The starting design is an antibody Fv modelled against the helices, strands and loops of an Lrp/AsnC family transcriptional regulator from a Chloroflexota bacterium. Every structure and outcome here comes from comparing computed interfaces, not from measurement.

Target: MCWLEGVGRGRKVHMRAYVLVGTQGDARQVVQKIRALKGVKEADAVWGPSDVIALVEVDSWQELSDLVAGHMRAIAGVTSTDTRIVL

Starting design: VH: QVQLLESGAELARPGASVKLSCKASGYVSKYGETQWVRQRPGQGLEWIGAIDMSTGKTRYSQKFKGKATLTADTSSSTASMQLSSLASEDSAVYYCARTSISNEYWGQGTSVTVSS VL: DIQMTQSPSSLSASLGGKVTITCKANQDVDNFLAWYQHKPGKGPRLLIYYASSLASGISSRFSGSGSGRDYSFSISNLEPEDAATYYCLQFLYLPPTFGGGTKLEIK

Backbone model:
């Protein structure tokens, strides 16, 4: 049976995710800004196909979307994001 | 409903130390951060520092390095701040906050009075 | 430390009116700016984060805007419970720094 989640009480789904971030320009400046966002636990400049890896913790799908799509992608120098939710 | 319960008012002599606590009751993210802020009489808010409740990693305002020491006990969801070498300038109301993206919970404030 | 210049330091306004408070940083803070309400005997309350995002459970009568170094905060349709001191906070640079505060009185 599929009840509507959150009816009568908010939807809380604690999640951890890694966000693989593509950048243009100075990745260290982008890392600093990513680290300043609420919900970001760690962020590091890395070698490889992505320029930054961030670890985030959120309490809902909407929070994840707001953080990544709303705030991370708005940072100057961010060109892409790829979110990998921890199982 | 989440509440942050701060420890009670402190009266201390110059040179002493006090330890303030901040405990969450109710559900909070176990991966949250606790931040500490103060307000001196007649003044605005000052940020002191923050501690990651899961890792214990800290960040401090340079002004409060050596003055404030932050610790966390994740099993009890309690953060603590020790203020050392107290002076009259440290008399203030101290607030804790537990933060996540969509939720930010604040304590009621703990008054610290330093007098000779 | 980043200096936040908040204006005005106090103001008085009528029920149902609108007020606007400004914050200017002494360097770019790139929308890493929050607005708080603080009432005596209570902890601060987050109203706006990341310059313009309304915090959870906060009335849409509160709004924020701005970019770079210059930010604004507004309250529309003022209610008696809006009497408080309001602070901006930049949180891009360590340490996060508050503006000097704006005391709002409702007459």
């Amino acid at each position: 049976m599929c009840w509507l989640e959150g009816v009568g009480r908010g939807r809380k789904v604690h999640m951890r995710a890694y966000v693989l971030v593509g950048t243009q320009g100075d990745a260290r400046q982008v890392v600093q800004k990513i680290r300043a966002l609420k919900g970001v636990k760690e962020a590091d400049a890395v070698w490889g196909p992505s320029d930054v890896i961030a670890l985030v913790e959120v309490d809902s799908w909407q929070e994840l979307s707001d953080l990544v799509a709303g705030h991370m992608r708005a940072i100057a120098g961010v060109t892409s994001t790829d979110t990998r939710i921890v199982l | 409903q989440v509440q942050l319960l701060e420890s009670g008012a402190e009266l201390a002599r110059p040179g002493a130390s006090v330890k303030l606590s901040c405990k969450a009751s109710g559900y909070v993210s176990k991966y949250g951060e606790t931040q500490w802020v103060r307000q001196r009489p007649g003044q605005g808010l000052e940020w002191i520092g923050a501690i990651d409740m899961s890792t214990g990693k800290t960040r401090y305002s340079q002004k409060f390095k050596g003055k404030a020491t932050l610790t966390a006990d994740t099993s009890s969801s309690t953060a603590s701040m020790q203020l050392s070498s107290l002076a009259s300038e440290d008399s203030a109301v101290y607030y804790c906050a537990r933060t996540s993206i969509s939720n930010e919970y604040w304590g009621q404030g703990t008054s610290v009075t330093v007098s000779s | 430390d980043i200096q936040m210049t908040q204006s005005p330091s106090s103001l008085s306004a009528s029920l149902g009116g609108k007020v606007t408070i400004t914050c200017k940083a002494n360097q770019d803070v790139d929308n890493f700016l929050a607005w708080y309400q603080h009432k005596p005997g209570k902890g601060p309350r987050l109203l706006i984060y990341y310059a313009s995002s309304l915090a959870s459970g906060i009335s849409s009568r509160f709004s924020g805007s701005g970019s770079g170094r210059d930010y604004s905060f507004s309250i529309s349709n003022l209610e008696p419970e809006d009497a408080a001191t309001y602070y901006c906070l930049q949180f891009l640079y360590l340490p996060p720094t508050f503006g000097g505060g704006t005391k709002l009185e409702i007459k």

Binder residues are marked HC (heavy chain) or LC (light chain), and unmarked residues are the target's. Numbering is sequential along each chain.

HC Ile101 nestles among target Lys38, Gly39, Val58, Glu63 and Leu67, while LC Phe32 covers Lys33, Ala36 and Leu37. Salt bridges join HC Asp52 to Lys41, HC Lys57 to Glu42, HC Glu104 to Lys38 and LC Asp30 to Lys33. Each mutant is built on, and compared with, the best design so far, called the template.

Does a mutant with tyrosine in place of HC Asp52, tryptophan in place of HC Ile101 and asparagine in place of LC Tyr50 outperform the template?

Prediction: No, it greatly underperforms, with no reliable placement on the target. Losing the Lys41 salt bridge, crowding the Leu67 patch or removing the ring beside Leu37 could each contribute.

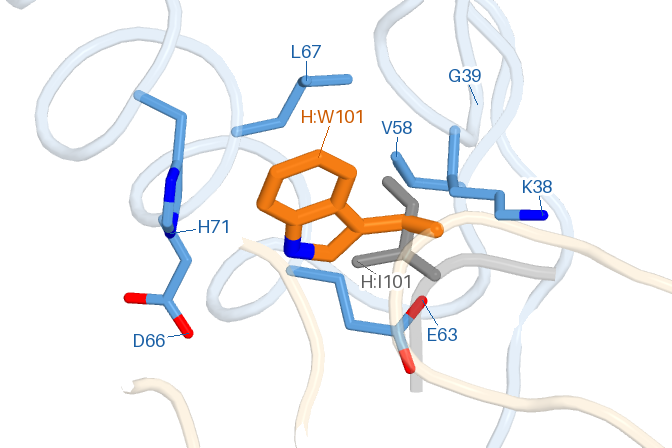
Tryptophan (orange, new) in place of HC Ile101 (gray, old), near target Lys38, Glu63 and Leu67 (blue). The close-ups each come from a single predicted structure, whose polar contacts are dashed; the text counts only contacts that most of the models share.

Do valine in place of HC Ile101 and arginine in place of LC Asn31 leave binding better or worse?

Prediction: Better, and both replacements enter the template. The shorter valine keeps only Glu63 and Leu67, the arginine finds no lasting partner, and LC Tyr50 gains Ala74. The binder may settle more comfortably, but neither replacement can claim sole credit.

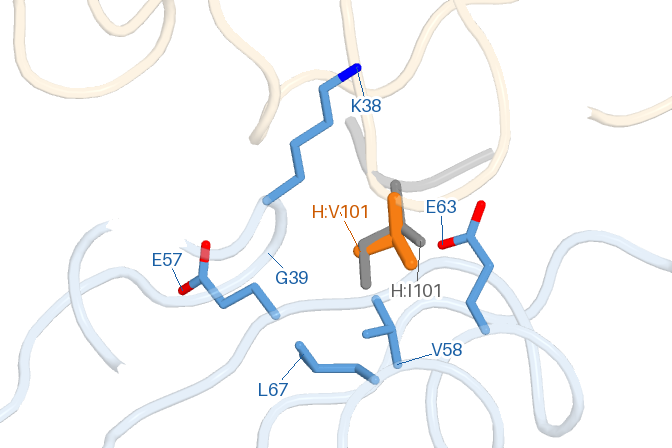
Valine in place of HC Ile101, near target Glu63 and Leu67.

Is a mutant with asparagine in place of HC Tyr31, arginine in place of LC Tyr50 and valine in place of LC Leu92 worth pursuing?

Prediction: No, it binds far worse, and its position is uncertain. The old side chains lie against His14, Leu37 and Lys33 respectively, so several patches change at once.

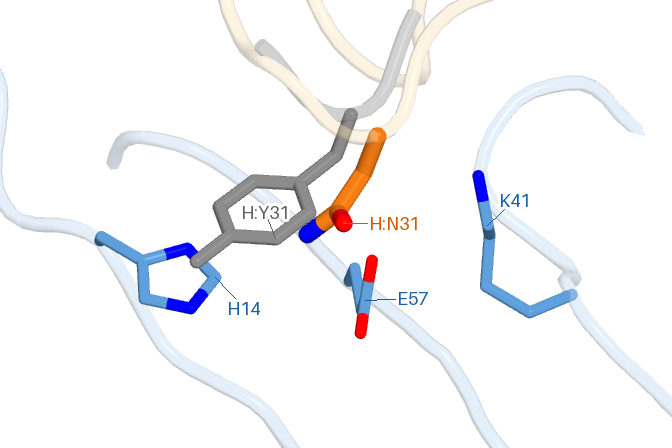
Asparagine in place of HC Tyr31, overlaid on the template near target His14, Lys41 and Glu57.

Does asparagine in place of HC Tyr31, alone, strengthen or weaken binding?

Prediction: Neither; binding stays about the same, and the template stands. Asparagine preserves the hydrogen bond to His14, the backbone bond to Lys41 and contact with Glu57, so the ring seems dispensable.

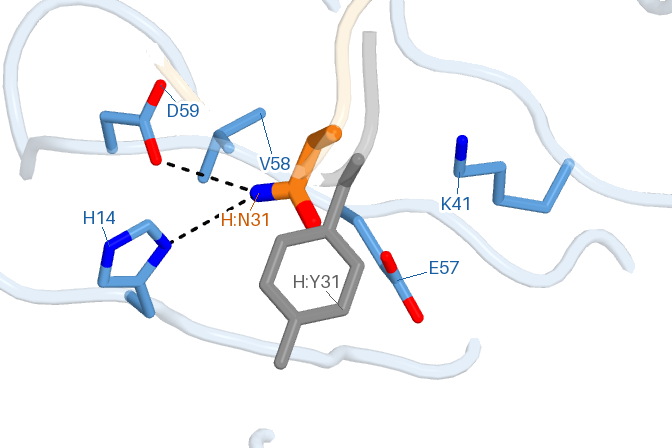
Asparagine in place of HC Tyr31, near target His14, Lys41 and Glu57.

Do isoleucine in place of HC Val101, leucine in place of LC Tyr93 and threonine in place of LC Leu94 make the association less stable?

Prediction: Yes, it becomes less stable. Isoleucine regains Lys38 and Gly39, and LC Ser53 gains a hydrogen bond to His71. LC position 93 still grazes Gln32, and LC position 94 remains unengaged. These contacts do not explain the loss.

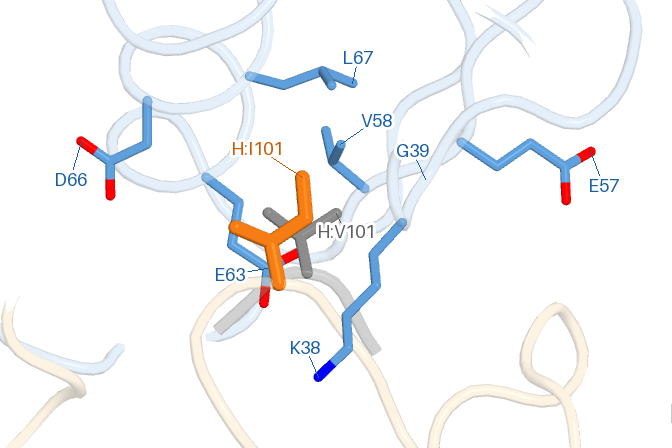
Isoleucine in place of HC Val101, near target Lys38, Gly39, Glu63 and Leu67.

Does a mutant with arginine in place of LC Tyr50 and valine in place of LC Leu92 outperform the template?

Prediction: No, it falls far short, and no dependable complex emerges. In this template, the tyrosine's packing against Leu37, His71 and Ala74 may be hard to spare, though neither replacement is isolated.

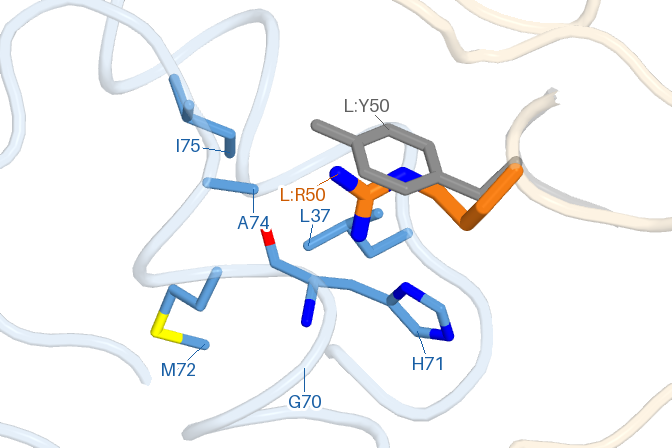
Arginine in place of LC Tyr50, overlaid on the template near target Leu37, His71 and Ala74.

Are arginine in place of HC Tyr31, asparagine in place of HC Val101 and histidine in place of LC Phe91 better or worse for binding?

Prediction: Far worse, with the new contacts uncertain. Arginine may repel Lys41, and polar asparagine may suit greasy Leu67 poorly. The original LC Phe91 only brushes Ala36.

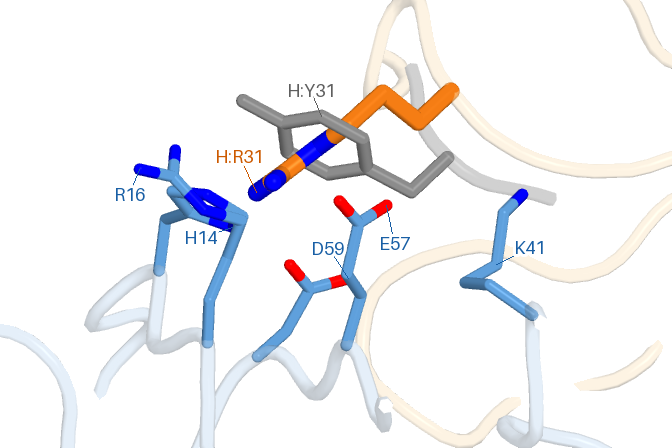
Arginine in place of HC Tyr31, overlaid on the template near target His14, Arg16 and Lys41.

Is a mutant with arginine in place of HC Ser102 and leucine in place of LC Phe32 worth pursuing?

Prediction: No, it binds far worse and has no clear placement. It gives up both a small hydrogen-bond donor at Glu63 and a ring spanning Lys33, Ala36, Leu37 and Ile75; either could matter.

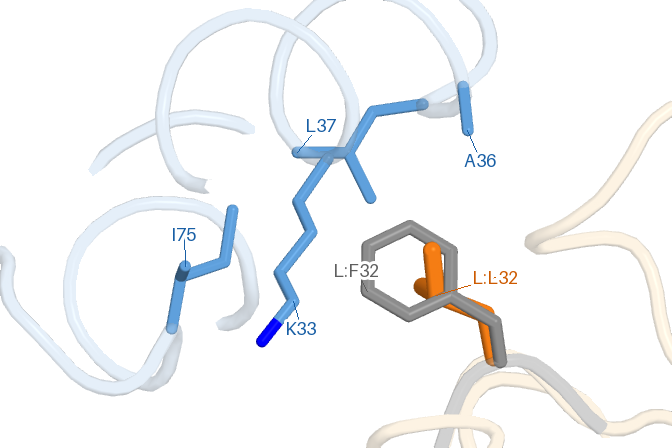
Leucine in place of LC Phe32, overlaid on the template near target Lys33, Ala36, Leu37 and Ile75.

Do tyrosine in place of HC Asn103 and arginine in place of LC Tyr50 strengthen or weaken binding?

Prediction: They weaken it greatly, leaving no trustworthy arrangement. HC Asn103 only skims Lys12 and Glu63, so suspicion falls again on losing this template's LC Tyr50, although the new tyrosine's bulk could also interfere.

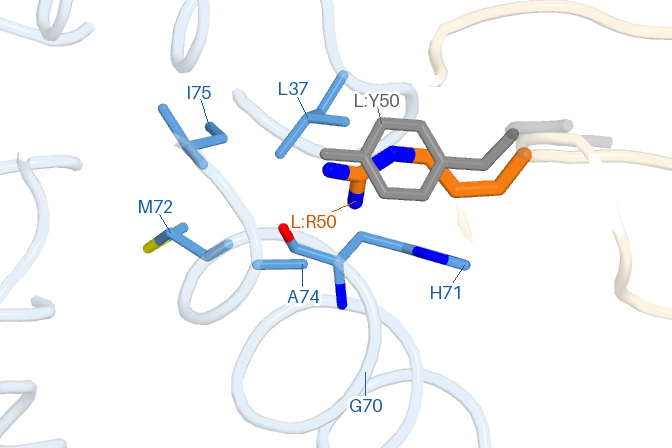
Arginine in place of LC Tyr50, overlaid on the template near target Leu37, His71 and Ala74.

Does lysine in place of LC Tyr49 make the association less stable?

Prediction: Yes, far less stable, with no convincing fit. This framework tyrosine hydrogen-bonds to the Lys38 backbone and rests against Lys38 and His71. Lysine probably forfeits that support while bringing like charges together.

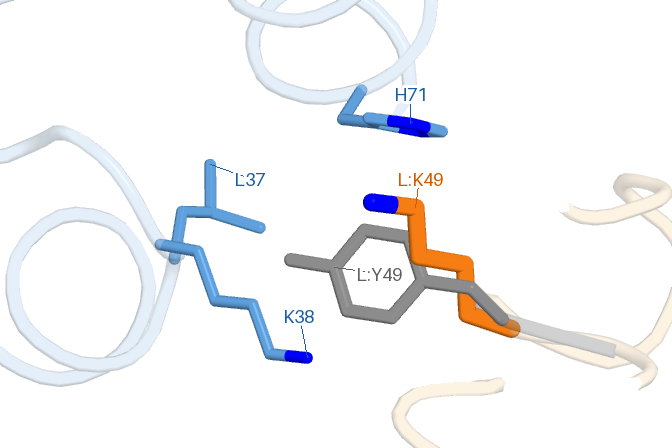
Lysine in place of LC Tyr49, overlaid on the template near target Lys38 and His71.

Does a mutant with tyrosine in place of LC Asp30 and phenylalanine in place of LC Leu92 outperform the template?

Prediction: No, it underperforms badly. Both rings touch Lys33 and phenylalanine adds Gln32 and Ala36, but the Lys33 salt bridge disappears. Although HC Ser100 gains a hydrogen bond to Glu63, HC Ser102 loses its packing there, LC Phe32 loses Ile75, and LC Tyr49 loses its bond to Lys38. The added bulk may unsettle the wider interface.

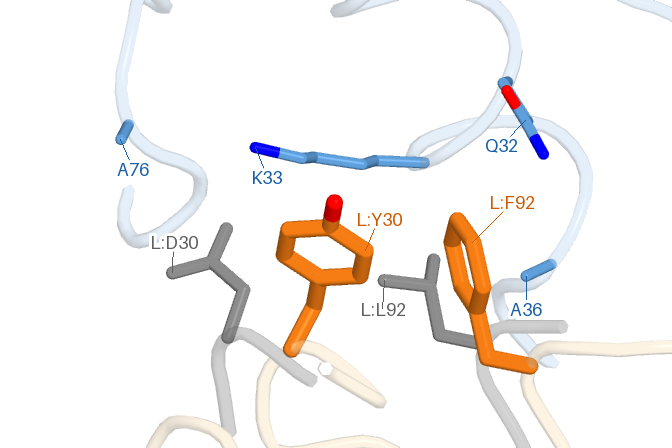
Phenylalanine in place of LC Leu92 and tyrosine in place of LC Asp30, near target Gln32, Lys33 and Ala36.

Do asparagine in place of HC Tyr31, arginine in place of LC Tyr50 and glutamate in place of LC Pro96 leave binding better or worse?

Prediction: Better, and all three join the template. Asparagine keeps Lys41 and trades His14 for a hydrogen bond to the Glu57 backbone. Arginine retains only His71, and LC position 96 has no steady partner before or after. The contacts leave the gain unexplained, but the arginine's effect apparently depends on the replacements accompanying it.

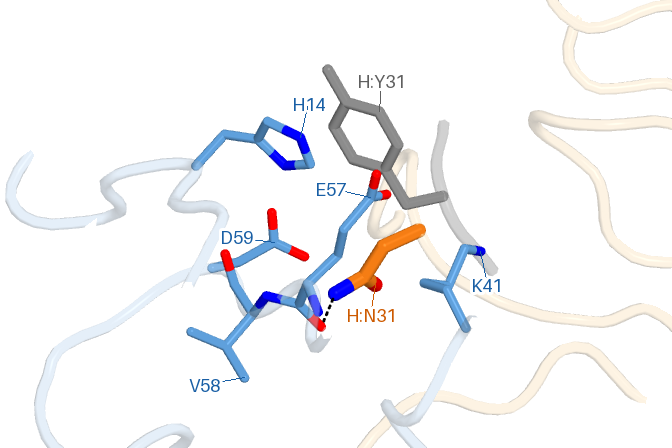
Asparagine in place of HC Tyr31, near target His14, Lys41 and Glu57.

Is a mutant with arginine in place of HC Ser102 and leucine in place of LC Asp30 worth pursuing?

Prediction: No, it binds far worse and cannot be placed reliably. Leucine cannot form the Lys33 salt bridge, and arginine may be too long for the serine's spot, despite complementing the charge of Glu63.

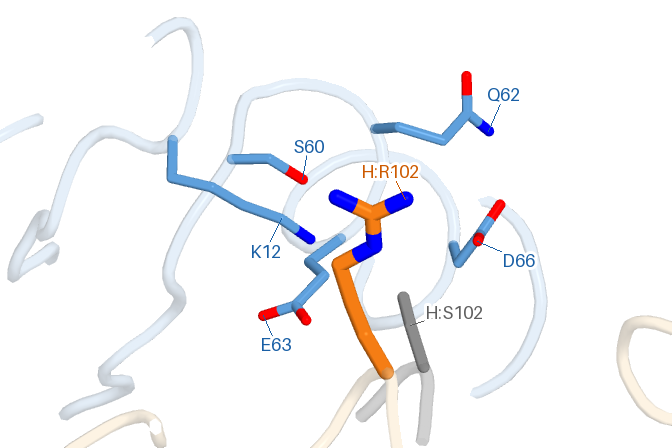
Arginine in place of HC Ser102, overlaid on the template near target Glu63 and Asp66.

Do tryptophan in place of HC Lys57 and glutamine in place of LC Leu92 strengthen or weaken binding?

Prediction: They weaken it sharply, and the docking is uncertain. LC Leu92 leans on Lys33, whose hydrocarbon stem may prefer a nonpolar neighbour. HC Lys57 has no persistent contact in this template, so the tryptophan's part is unclear.

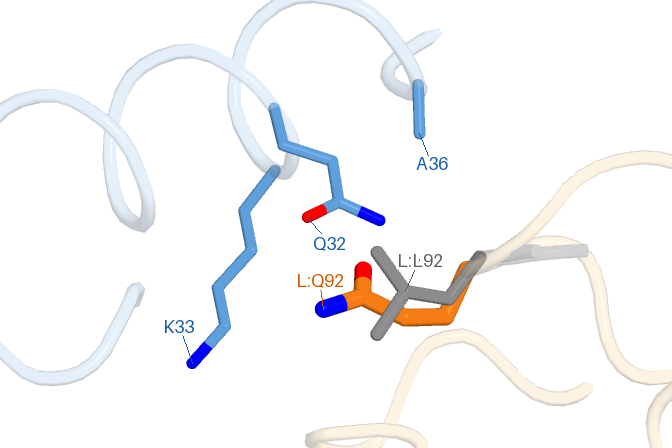
Glutamine in place of LC Leu92, overlaid on the template near target Gln32, Lys33 and Ala36.

Do asparagine in place of HC Lys30, tyrosine in place of LC Asp30 and aspartate in place of LC Tyr49 make the association less stable?

Prediction: Yes, much less stable, with no settled orientation. HC Lys30 scarcely reaches Asp59, so the likelier costs are the Lys33 salt bridge and the ring against Lys38 and His71.

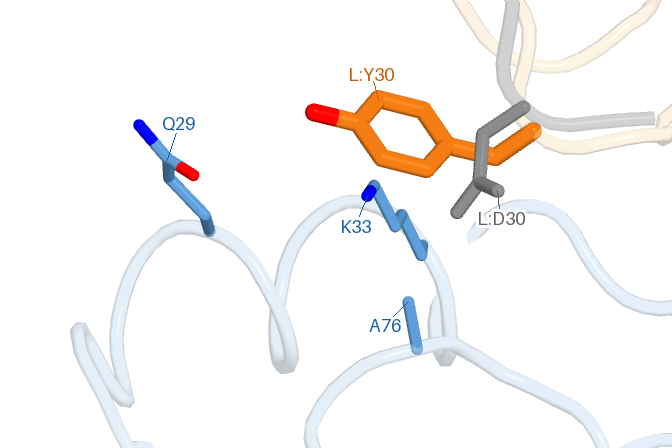
Tyrosine in place of LC Asp30, overlaid on the template near target Gln29, Lys33 and Ala76.

Does leucine in place of LC Phe32, alone, outperform the template?

Prediction: No, it does far worse. The binder shifts, and leucine holds Lys33 but loses Ala36, Leu37 and Ile75. This hydrophobic patch seems to need the broad phenyl ring.

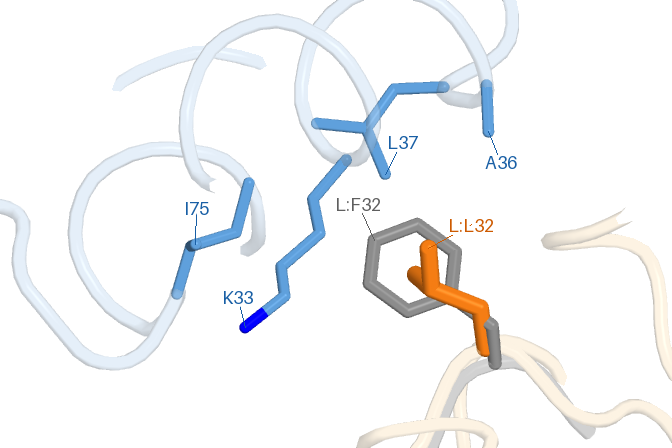
Leucine in place of LC Phe32, near target Lys33, Ala36, Leu37 and Ile75.

Do arginine in place of LC Asp30, tyrosine in place of LC Phe32 and asparagine in place of LC Tyr49 leave binding better or worse?

Prediction: Far worse, without a credible complex. Repulsion from Lys33, a hydroxyl in the hydrophobic patch and lost packing at Lys38 are all plausible causes.

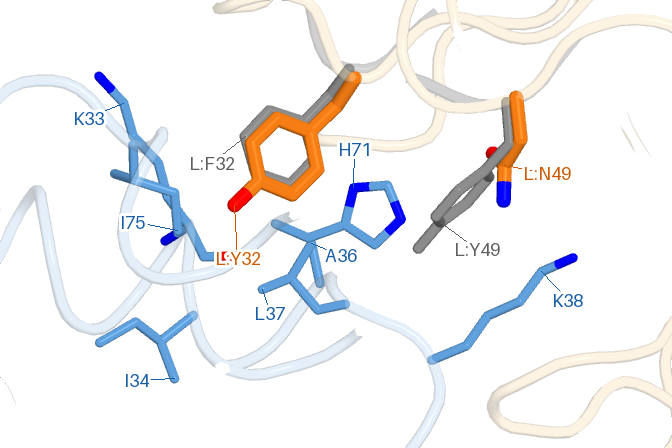
Tyrosine in place of LC Phe32 and asparagine in place of LC Tyr49, overlaid on the template near target Lys33, Leu37, Lys38 and His71.

Is valine in place of LC Leu92, alone, worth pursuing?

Prediction: Yes, it binds better and is kept. Valine still touches Lys33 and adds a backbone hydrogen bond to Gln32, while LC Asp30 now meets Ala76 and hydrogen-bonds to its backbone. The smaller side chain may let the light chain sit closer.

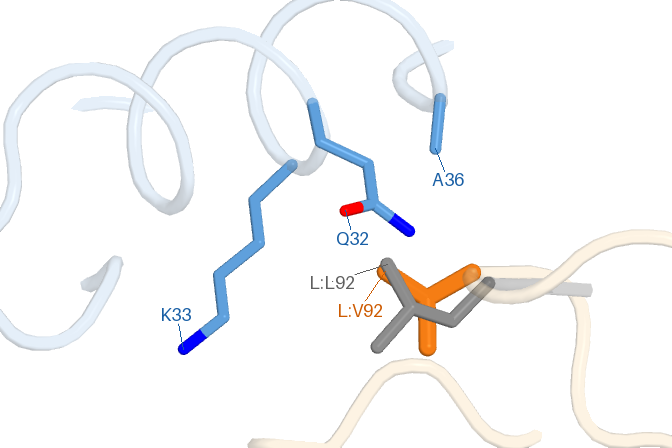
Valine in place of LC Leu92, near target Gln32, Lys33 and Ala36.

This mutant is the best overall, with a confidently modelled interface and far better predicted binding than the start. It carries HC Asn31, HC Val101, LC Arg31, LC Arg50, LC Val92 and LC Glu96.

Final design: VH: QVQLLESGAELARPGASVKLSCKASGYVSKNGETQWVRQRPGQGLEWIGAIDMSTGKTRYSQKFKGKATLTADTSSSTASMQLSSLASEDSAVYYCARTSVSNEYWGQGTSVTVSS VL: DIQMTQSPSSLSASLGGKVTITCKANQDVDRFLAWYQHKPGKGPRLLIYRASSLASGISSRFSGSGSGRDYSFSISNLEPEDAATYYCLQFVYLPETFGGGTKLEIK

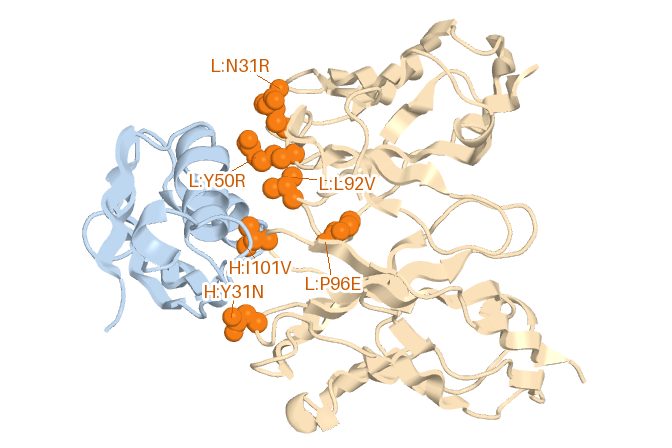
The final complex, with the target pale blue, the binder pale orange and the replaced side chains as orange spheres.

What, then, does this target want? The predictions most clearly favor two aromatic anchors: LC Phe32 on the Leu37 and Ile75 patch, and LC Tyr49 against Lys38 and His71. The favored design also pairs charges, with LC Asp30, HC Glu104 and HC Asp52 facing Lys33, Lys38 and Lys41, and HC Lys57 facing Glu42.

Elsewhere the predictions favor compact side chains: nonpolar LC Val92 at Lys33 and, less directly tested, HC Val101 at Leu67 and hydrogen-bonding HC Ser102 at Glu63. HC position 31 accepts tyrosine or asparagine, while LC Arg50 fares well only in designs that also carry HC Asn31 and LC Glu96. The predictions discourage removing either anchor, giving up the acids that face the target's lysines, or crowding the compact positions with bulky side chains.